The target is large ribosomal subunit protein uL24 from Cupriavidus taiwanensis.

Target sequence: MNKIRKGDEVIVLTGKDKGKRGTVQAVLGDKVAVQGVNIAKKHARPNPMLGTTGGVVDKVMPLHISNVALVDANGKPSRVGIKVEDGKRVRVLKTTGAVVAA

Starting nanobody, numbered sequentially along the chain: DVQLVESGGGLVQPGGSLRLSCAASGRTVSTLTTGWFRQAPGKEREFVVAIGRSGYTEDAVSLEGRFTISRDNAKNTVYLQINSLRPEDTAVYYCASNESKYYFDYSYKEFFDYWGQGTLVTVSS

A model of the two together, with the target as the first chain:
């Protein structure tokens, strides 16, 4: 299932982050990590050898792929289809028919 | 844009130690999360240890602390110190990095954008 790939811009469809957009940083099976989305706070321990003082850091947490969609040129969420174009399989946005750039 | 070159691999005896280097270019290592992964013949690439931009480190629990990561900003280089080498540590060791300001689970190779070509470590029996 390669409909959502690293580097895609997606919009969150449900939950606390509904409506947020971000770039897919990683695809982890049926989950995706999206920059700036689904952020949890983590307490990082100090490490004096490396000069770190610790503190609260923002950790990107994966979310289920069904909770995001690619964003079309009109800013709307779109499902992704696969079509053969000039002998090649390409991703297309079902809302606009536009080919998704890799 | 970021390039990573590993070095320092070779043949070592069990119980020995080895330090691998990952020289970075294109970005300073203080702005990268950098990790080490390894791949034994016929096995999947597995997480060893990583250091985040802030200096927070995370290592694979199964390796029992034998693998230590450090960073030298002046040389733009990340090091992997491997102690108490065992035959099962024989693998190609890869350096990997990511530019994100967000912390992430370093054990997932899918988060890393830049990869070196690897350096072979062989532990003789």
């Amino acid at each position: 299932m390669n409909k959502i790939r690293k580097g895609d811009e997606v919009i969150v469809l449900t939950g606390k982050d509904k409506g947020k957009r971000g770039t897919v940083q990683a695809v982890l099976g049926d989950k995706v990590a999206v920059q700036g989305v689904n952020i949890a706070k983590k307490h990082a321990r100090p490490n004096p050898m490396l000069g770190t003082t610790g503190g609260v850091v923002d950790k990107v947490m994966p979310l289920h792929i069904s909770n995001v969609a690619l964003v079309d040129a009109n800013g709307k969420p779109s499902r992704v289809g696969i079509k053969v174009e000039d002998g090649k399989r390409v991703r297309v946005l079902k809302t606009t028919g536009a080919v998704v750039a890799a | 844009d970021v390039q990573l070159v590993e070095s320092g691999g070779g043949l070592v005896q069990p119980g020995g130690s080895l330090r691998l280097s990952c020289a970075a270019s294109g970005r300073t290592v203080s702005t990268l999360t950098t990790g080490w992964f390894r791949q034994a013949p016929g096995k999947e690439r597995e997480f060893v240890v990583a250091i985040g931009r802030s200096g927070y480190t995370e290592d694979a629990v199964s390796l029992e602390g034998r693998f230590t990561i450090s960073r030298d900003n002046a040389k733009n280089t990340v090091y992997l110190q491997i102690n108490s080498l065992r035959p099962e540590d024989t693998a190609v060791y890869y350096c990997a990095s990511n530019e994100s300001k967000y912390y992430f689970d370093y054990s997932y190779k899918e988060f890393f954008d830049y990869w070196g070509q690897g350096t072979l470590v062989t532990v003789s029996s």

All structures and binding effects here are computed predictions, and experiments might show something different.

What does p.Lys101Asp do at a position in the binder's CDR3 that has no steady target contact?

Prediction: The mutation is expected to reduce affinity sharply, and no reliable pose emerges. Contacts do not explain this, though the charge reversal may disturb the loop.

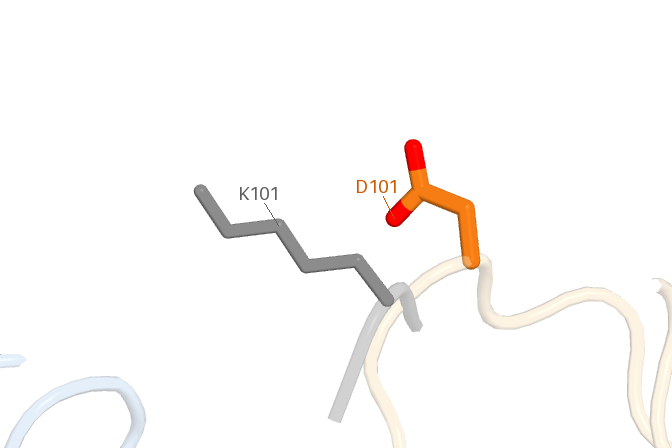
p.Lys101Asp, with the old side chain gray and the new one orange; target residues, blue in close-ups, are too distant to appear. Dashes in these pictures mark polar contacts in a single prediction; the discussion ignores those that don't recur across predictions.

How does p.Phe104Val + p.Glu110Asp fare in CDR3? Phe104 grazes target Gln25, Lys59 and Val60, while Glu110 rests on target Leu28 and makes a backbone hydrogen bond to Lys6.

Prediction: The pair is predicted to be very damaging, leaving the pose uncertain. Both side chains shrink, and either could cost packing.

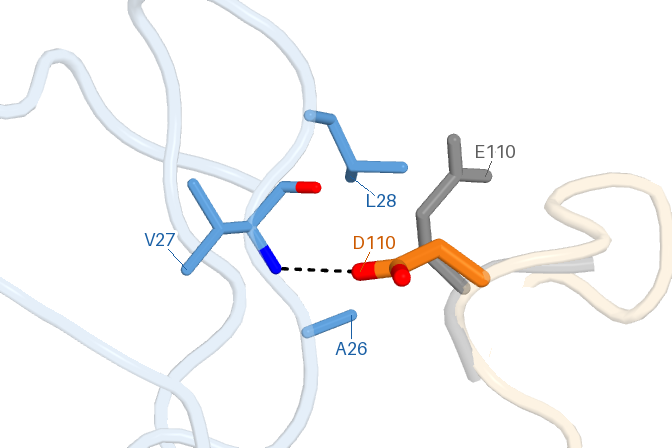
p.Glu110Asp beside target Ala26, Val27 and Leu28.

What about p.Asn98Gln + p.Phe112Gly in CDR3, where Asn98 brushes target Gln25 and Phe112 makes a backbone hydrogen bond to target Lys6?

Prediction: Affinity is expected to fall steeply, with no dependable pose. Glycine could loosen the backbone that meets Lys6, but the mutations are not tested separately.

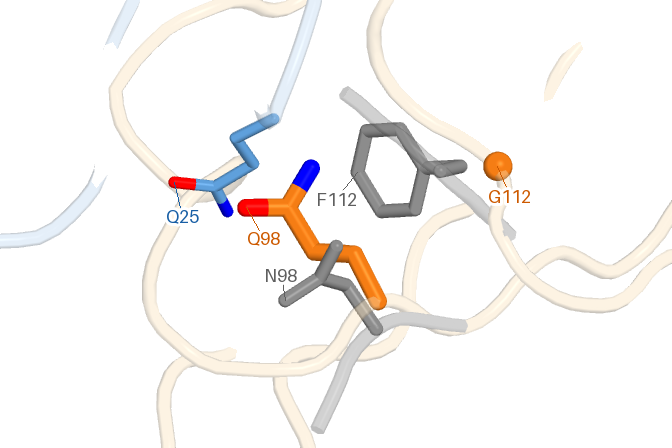
p.Asn98Gln + p.Phe112Gly overlaid on the earlier pose, with target Gln25.

Asp113 in CDR3 forms a salt bridge with target Lys6. What follows from p.Asp113Leu?

Prediction: This is predicted to be highly damaging, and the binder cannot be placed with confidence. Leucine is similar in size but uncharged, so losing the salt bridge is the likely cause.

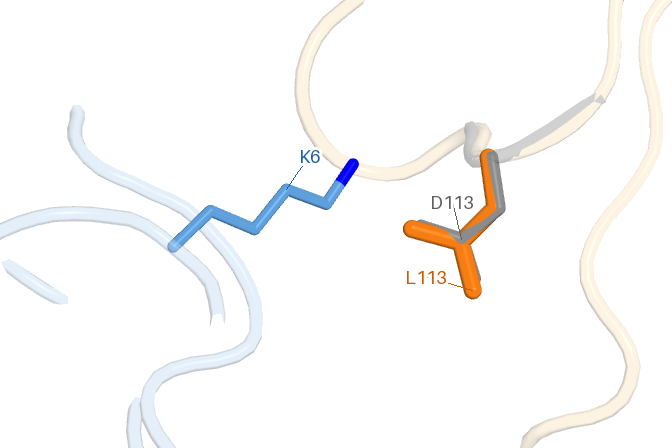
p.Asp113Leu overlaid on the earlier pose, with target Lys6.

What does p.Tyr106Trp do, given that this CDR3 tyrosine has no lasting target contact?

Prediction: It is expected to enhance affinity, and the candidate replaces the start as the best design so far. Trp106 makes no steady contact either, but binder Glu58 gains a salt bridge with target Lys42, and Phe104 settles against target Gln25 and Val60. The larger ring may act indirectly by shaping the loop.

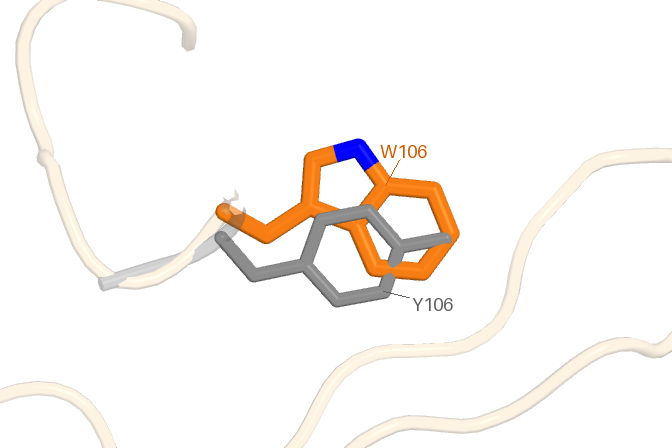
p.Tyr106Trp, with no target residue near enough to draw.

How does p.Gly55Asp + p.Tyr56His affect CDR2? Gly55 skims target Leu50 and Thr52, while Tyr56 lies against target Lys42 and Ala44 and hydrogen-bonds to that lysine.

Prediction: The pair is predicted to be tolerated, with little net change, and is not kept. Asp55 packs against Leu50 and Thr52, while His56 retains only Ala44. The gain and loss may cancel.

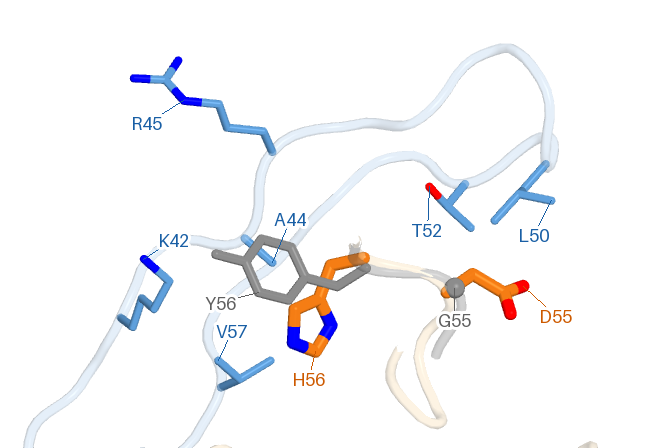
p.Gly55Asp + p.Tyr56His near target Lys42, Ala44, Leu50 and Thr52.

What comes of p.Gly55Arg + p.Ser100Asn + p.Tyr102Trp + p.Tyr108Gln? Gly55 lightly touches target Leu50 and Thr52. In CDR3, Ser100 grazes target Gln35, Tyr102 covers target Gln35, Gly36, Ile39, Asp58 and Val60, and Tyr108 leans on target Leu28.

Prediction: The set is expected to reduce affinity. Asn100 adds hydrogen bonds to Gln25 and Gln35, and Arg55 stays peripheral, but Trp102 loses Asp58 and Gln108 leaves Leu28. Binder Tyr56 also loses its bond to target Lys42. These losses may outweigh the gains.

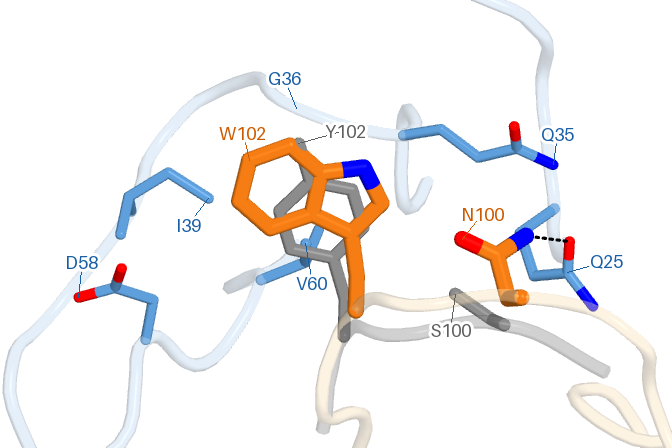
p.Ser100Asn and p.Tyr102Trp among target Gln25, Gln35, Ile39, Asp58 and Val60.

What happens when p.Asp113Gly removes the side chain paired with target Lys6?

Prediction: The mutation is predicted to be damaging. Gly113 hardly reaches Lys6, which again suggests that the charge pair matters.

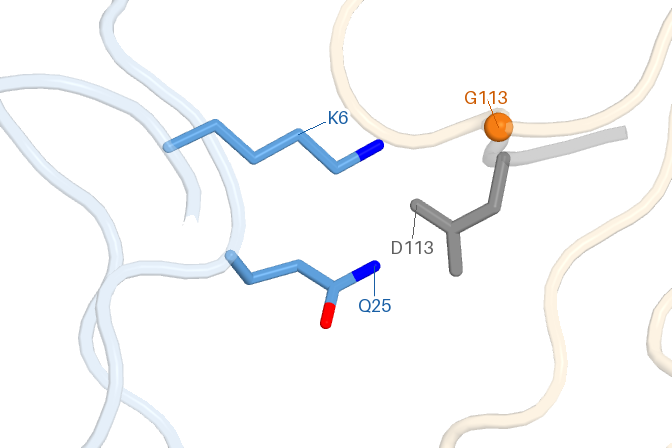
p.Asp113Gly beside target Lys6 and Gln25.

How does p.Tyr103Asp + p.Phe111Tyr fare in CDR3? Tyr103 packs against target Val57 and Lys59 and pairs its backbone with those of Asp58 and Val60. Phe111 covers target Gln25, Ala26, Leu28 and Ala33, with a backbone hydrogen bond to Gln25.

Prediction: The pair is predicted to be advantageous and joins Trp106 in the best design so far. Tyr111 preserves the phenylalanine's contacts, and Asp103 keeps its packing and the backbone bond to Val60. Binder Glu58 switches its salt bridge from target Lys42 to Lys59, and Phe104 gains target Ala33. An acid may suit the surroundings of Lys59, but neither mutation can be credited alone.

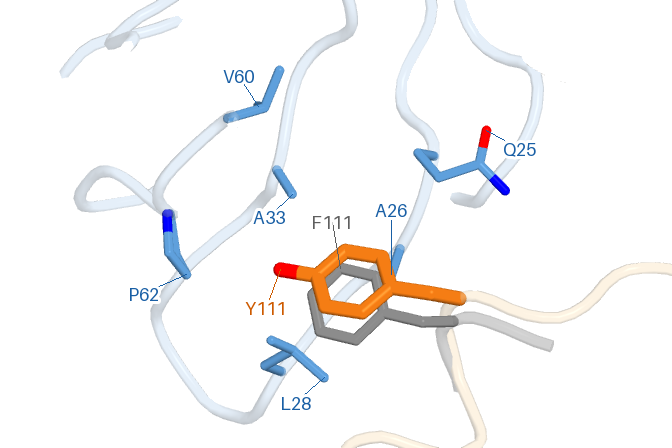
p.Phe111Tyr against target Gln25, Ala26, Leu28 and Ala33.

What does p.Tyr56Arg + p.Glu58Leu + p.Asn98Arg + p.Asp113Phe do? In CDR2, Tyr56 rests on target Ala44 and Val57, and Glu58 pairs with target Lys59. In CDR3, Asn98 grazes target Gln25, while Asp113 bonds to both Gln25 and Lys6.

Prediction: A large loss of affinity is expected, and no convincing pose remains. Removing acids and adding arginines probably suits these target lysines poorly, though the individual effects are unknown.

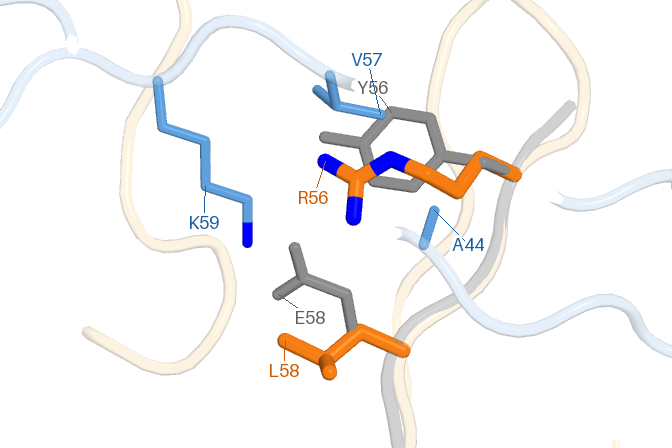
p.Tyr56Arg and p.Glu58Leu overlaid on the earlier pose, with target Ala44, Val57 and Lys59.

Neither Ile51 in CDR2 nor Lys101 in CDR3 steadily touches the target at this stage. What about p.Ile51Val + p.Lys101Asp?

Prediction: This candidate is expected to reduce affinity. Val51 meets target Leu50, Asp101 makes no lasting contact, and binder Asp103 slips off target Val57. Asp101 is the likelier cause, given its predicted harm on its own.

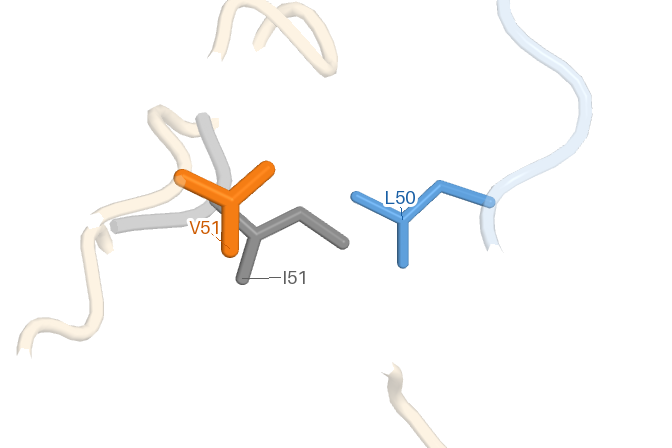
p.Ile51Val beside target Leu50.

What does p.Tyr111Asp do where the CDR3 ring lies across target Gln25, Ala26, Leu28 and Ala33?

Prediction: It is predicted to be severely damaging, with no trustworthy pose. A short, charged side chain is probably a poor cover for this largely nonpolar patch.

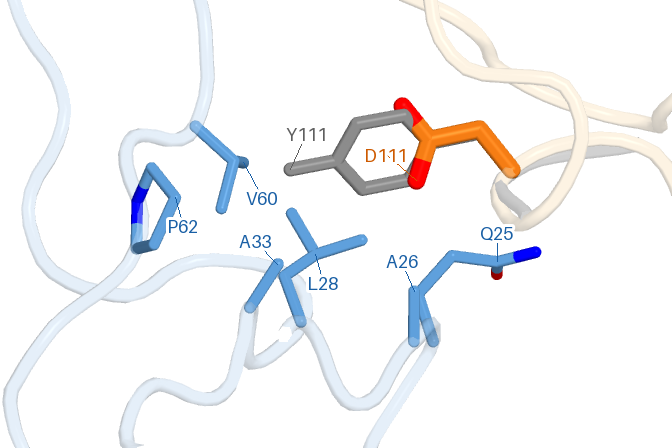
p.Tyr111Asp overlaid on the earlier pose, with target Gln25, Ala26, Leu28 and Ala33.

How does p.Thr33Asn + p.Ile51Val + p.Thr57Gln + p.Lys109Pro fare? Thr57 in CDR2 brushes target Asn47 and Leu50, while Thr33 in CDR1, Ile51 and Lys109 in CDR3 lack steady contacts.

Prediction: The combination is expected to enhance affinity, and all four mutations enter the best design so far. Val51 packs against Leu50, Gln57 stays peripheral, and Asn33 and Pro109 make no steady contact. Binder Ser54 gains target Val57, while Tyr56 trades target Ala44 for Lys42 and hydrogen-bonds to Lys59. A reseated CDR2 or a proline-stiffened CDR3 could be responsible.

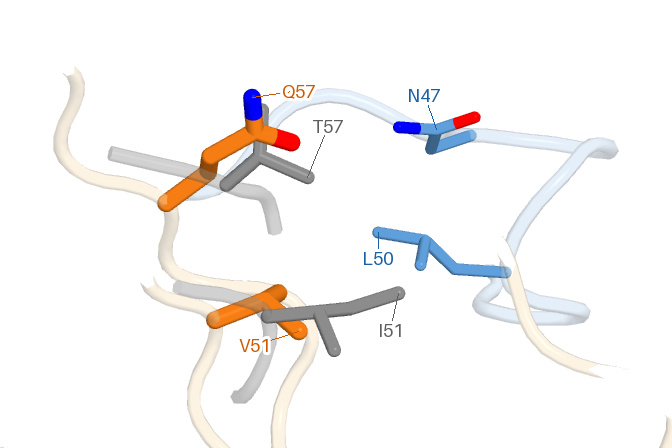
p.Ile51Val and p.Thr57Gln near target Asn47 and Leu50, with the old binder overlaid on the new pose.

What follows from p.Asn98Ser + p.Tyr102Phe in CDR3? Asn98 skims target Gln25, and Tyr102 spans target Gln35, Gly36, Ile39, Asp58 and Val60.

Prediction: Affinity is expected to stay about the same, and the pair is not adopted. Ser98 still skims Gln25, though binder Asp113 loses its bond there. Phe102 keeps everything except Asp58, suggesting that the ring matters more than its hydroxyl.

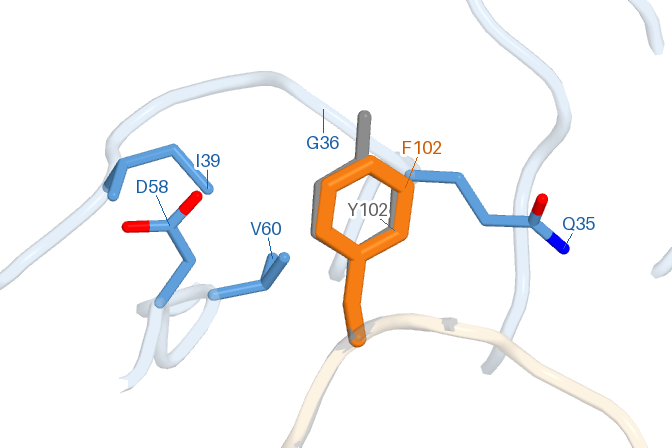
p.Tyr102Phe among target Gln35, Gly36, Ile39, Asp58 and Val60.

What about p.Gly55Asn + p.Ser100Ala + p.Asp103His + p.Phe104His? Gly55 grazes target Ala44 and Thr52, and Ser100 grazes target Gln35. Asp103 lies on target Lys59 with backbone bonds to Asp58 and Val60, and Phe104 contacts target Gln25, Ala33 and Val60.

Prediction: The set is predicted to be damaging. Asn55 gains Leu50 and a backbone bond to Thr52, and Ala100 meets Gln25. However, His103 drops the Asp58 bond, His104 loses Ala33, and binder Tyr56 leaves target Lys42 and Lys59. A more polar ring at 104 may contribute.

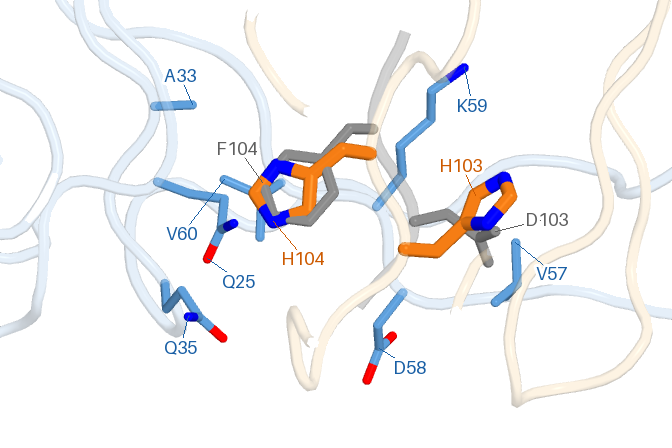
p.Asp103His and p.Phe104His near target Gln25, Ala33, Asp58, Lys59 and Val60.

What does p.Asp103Glu + p.Asp113Leu do in CDR3, where Asp103 runs alongside target Asp58, Lys59 and Val60, and Asp113 holds target Lys6 and Gln25?

Prediction: Lower affinity is expected. Glu103 preserves the backbone pairing and adds target Val57, but Leu113 has no steady contact. The missing salt bridge is again the likely reason.

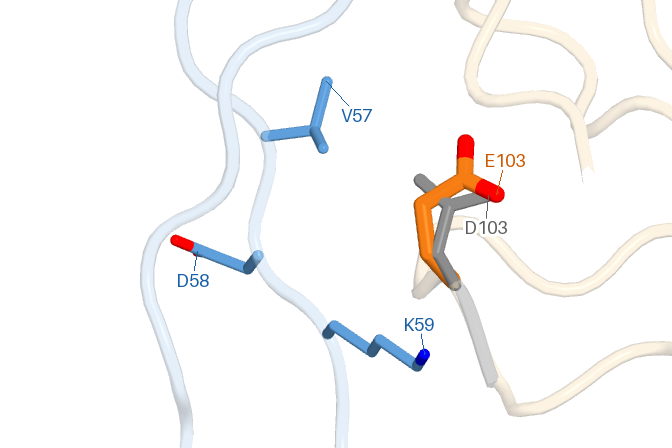
p.Asp103Glu beside target Val57, Asp58 and Lys59.

How does p.Phe104Tyr + p.Asp105Leu fare in CDR3? Phe104 sits against target Gln25, Ala33 and Val60, and Asp105 just reaches target Lys59.

Prediction: The pair is expected to reduce affinity greatly. Leu105 gains packing with target Lys59, Met61 and Pro62, but Tyr104 keeps only Gln25, and binder Tyr111 and Asp113 lose their hydrogen bonds to it. The hydroxyl may fit poorly near Ala33 and Val60, or losing the acid near Lys59 may matter.

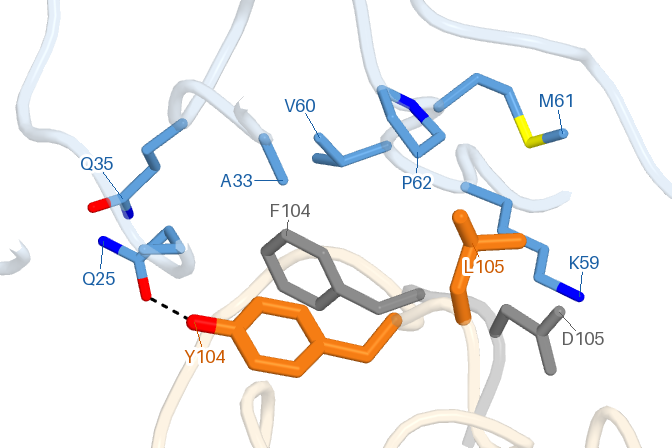
p.Phe104Tyr + p.Asp105Leu near target Gln25, Ala33, Lys59, Val60, Met61 and Pro62.

The best design overall carries p.Thr33Asn + p.Ile51Val + p.Thr57Gln + p.Tyr103Asp + p.Tyr106Trp + p.Lys109Pro + p.Phe111Tyr. It is predicted to bind far better than the start, with a confidently modelled interface.

Its sequence is: DVQLVESGGGLVQPGGSLRLSCAASGRTVSTLNTGWFRQAPGKEREFVVAVGRSGYQEDAVSLEGRFTISRDNAKNTVYLQINSLRPEDTAVYYCASNESKYDFDWSYPEYFDYWGQGTLVTVSS

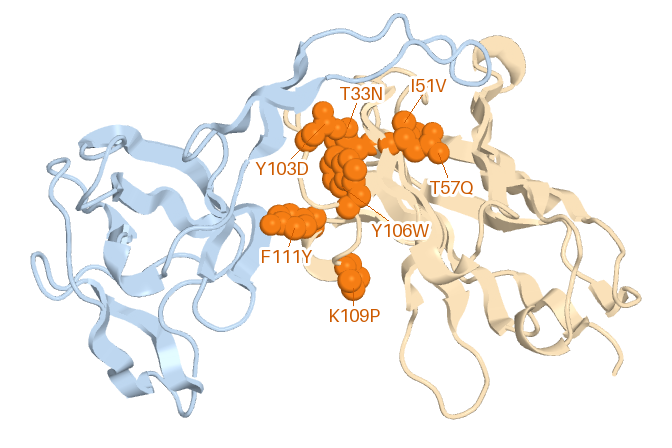
The final complex, with the target pale blue, the binder pale orange and side chains that differ from the start as orange spheres.

What, then, does this target want from a binder?

The predictions favor aromatic CDR3 side chains over its nonpolar surfaces: tyrosine or phenylalanine at 111 over target Ala26, Leu28 and Ala33, and either ring at 102 over target Ile39 and Val60. They also appear to favor Phe104 against target Ala33 and Val60, and Tyr108 on target Leu28, although those positions change only alongside others.

Acids suit the target's lysines, most clearly binder Asp113 at Lys6 and probably Glu58 at Lys59. Backbone bonds complete the interface: binder position 103 pairs with target Asp58 and Val60 and accepts tyrosine or aspartate, while 110 and 112 hold target Lys6. In CDR2, Val51 meets target Leu50 and Tyr56 lies across target Lys42, Val57 and Lys59. Framework Ser70 and Arg71 engage target Met49 and Leu50. Trp106 is favored without any steady contact of its own.

The predictions argue against removing the acid at 113 or placing aspartate at 101 or 111. Less certainly, they disfavor replacing Phe104, putting glycine at 112 and adding positive charge near the target's lysines.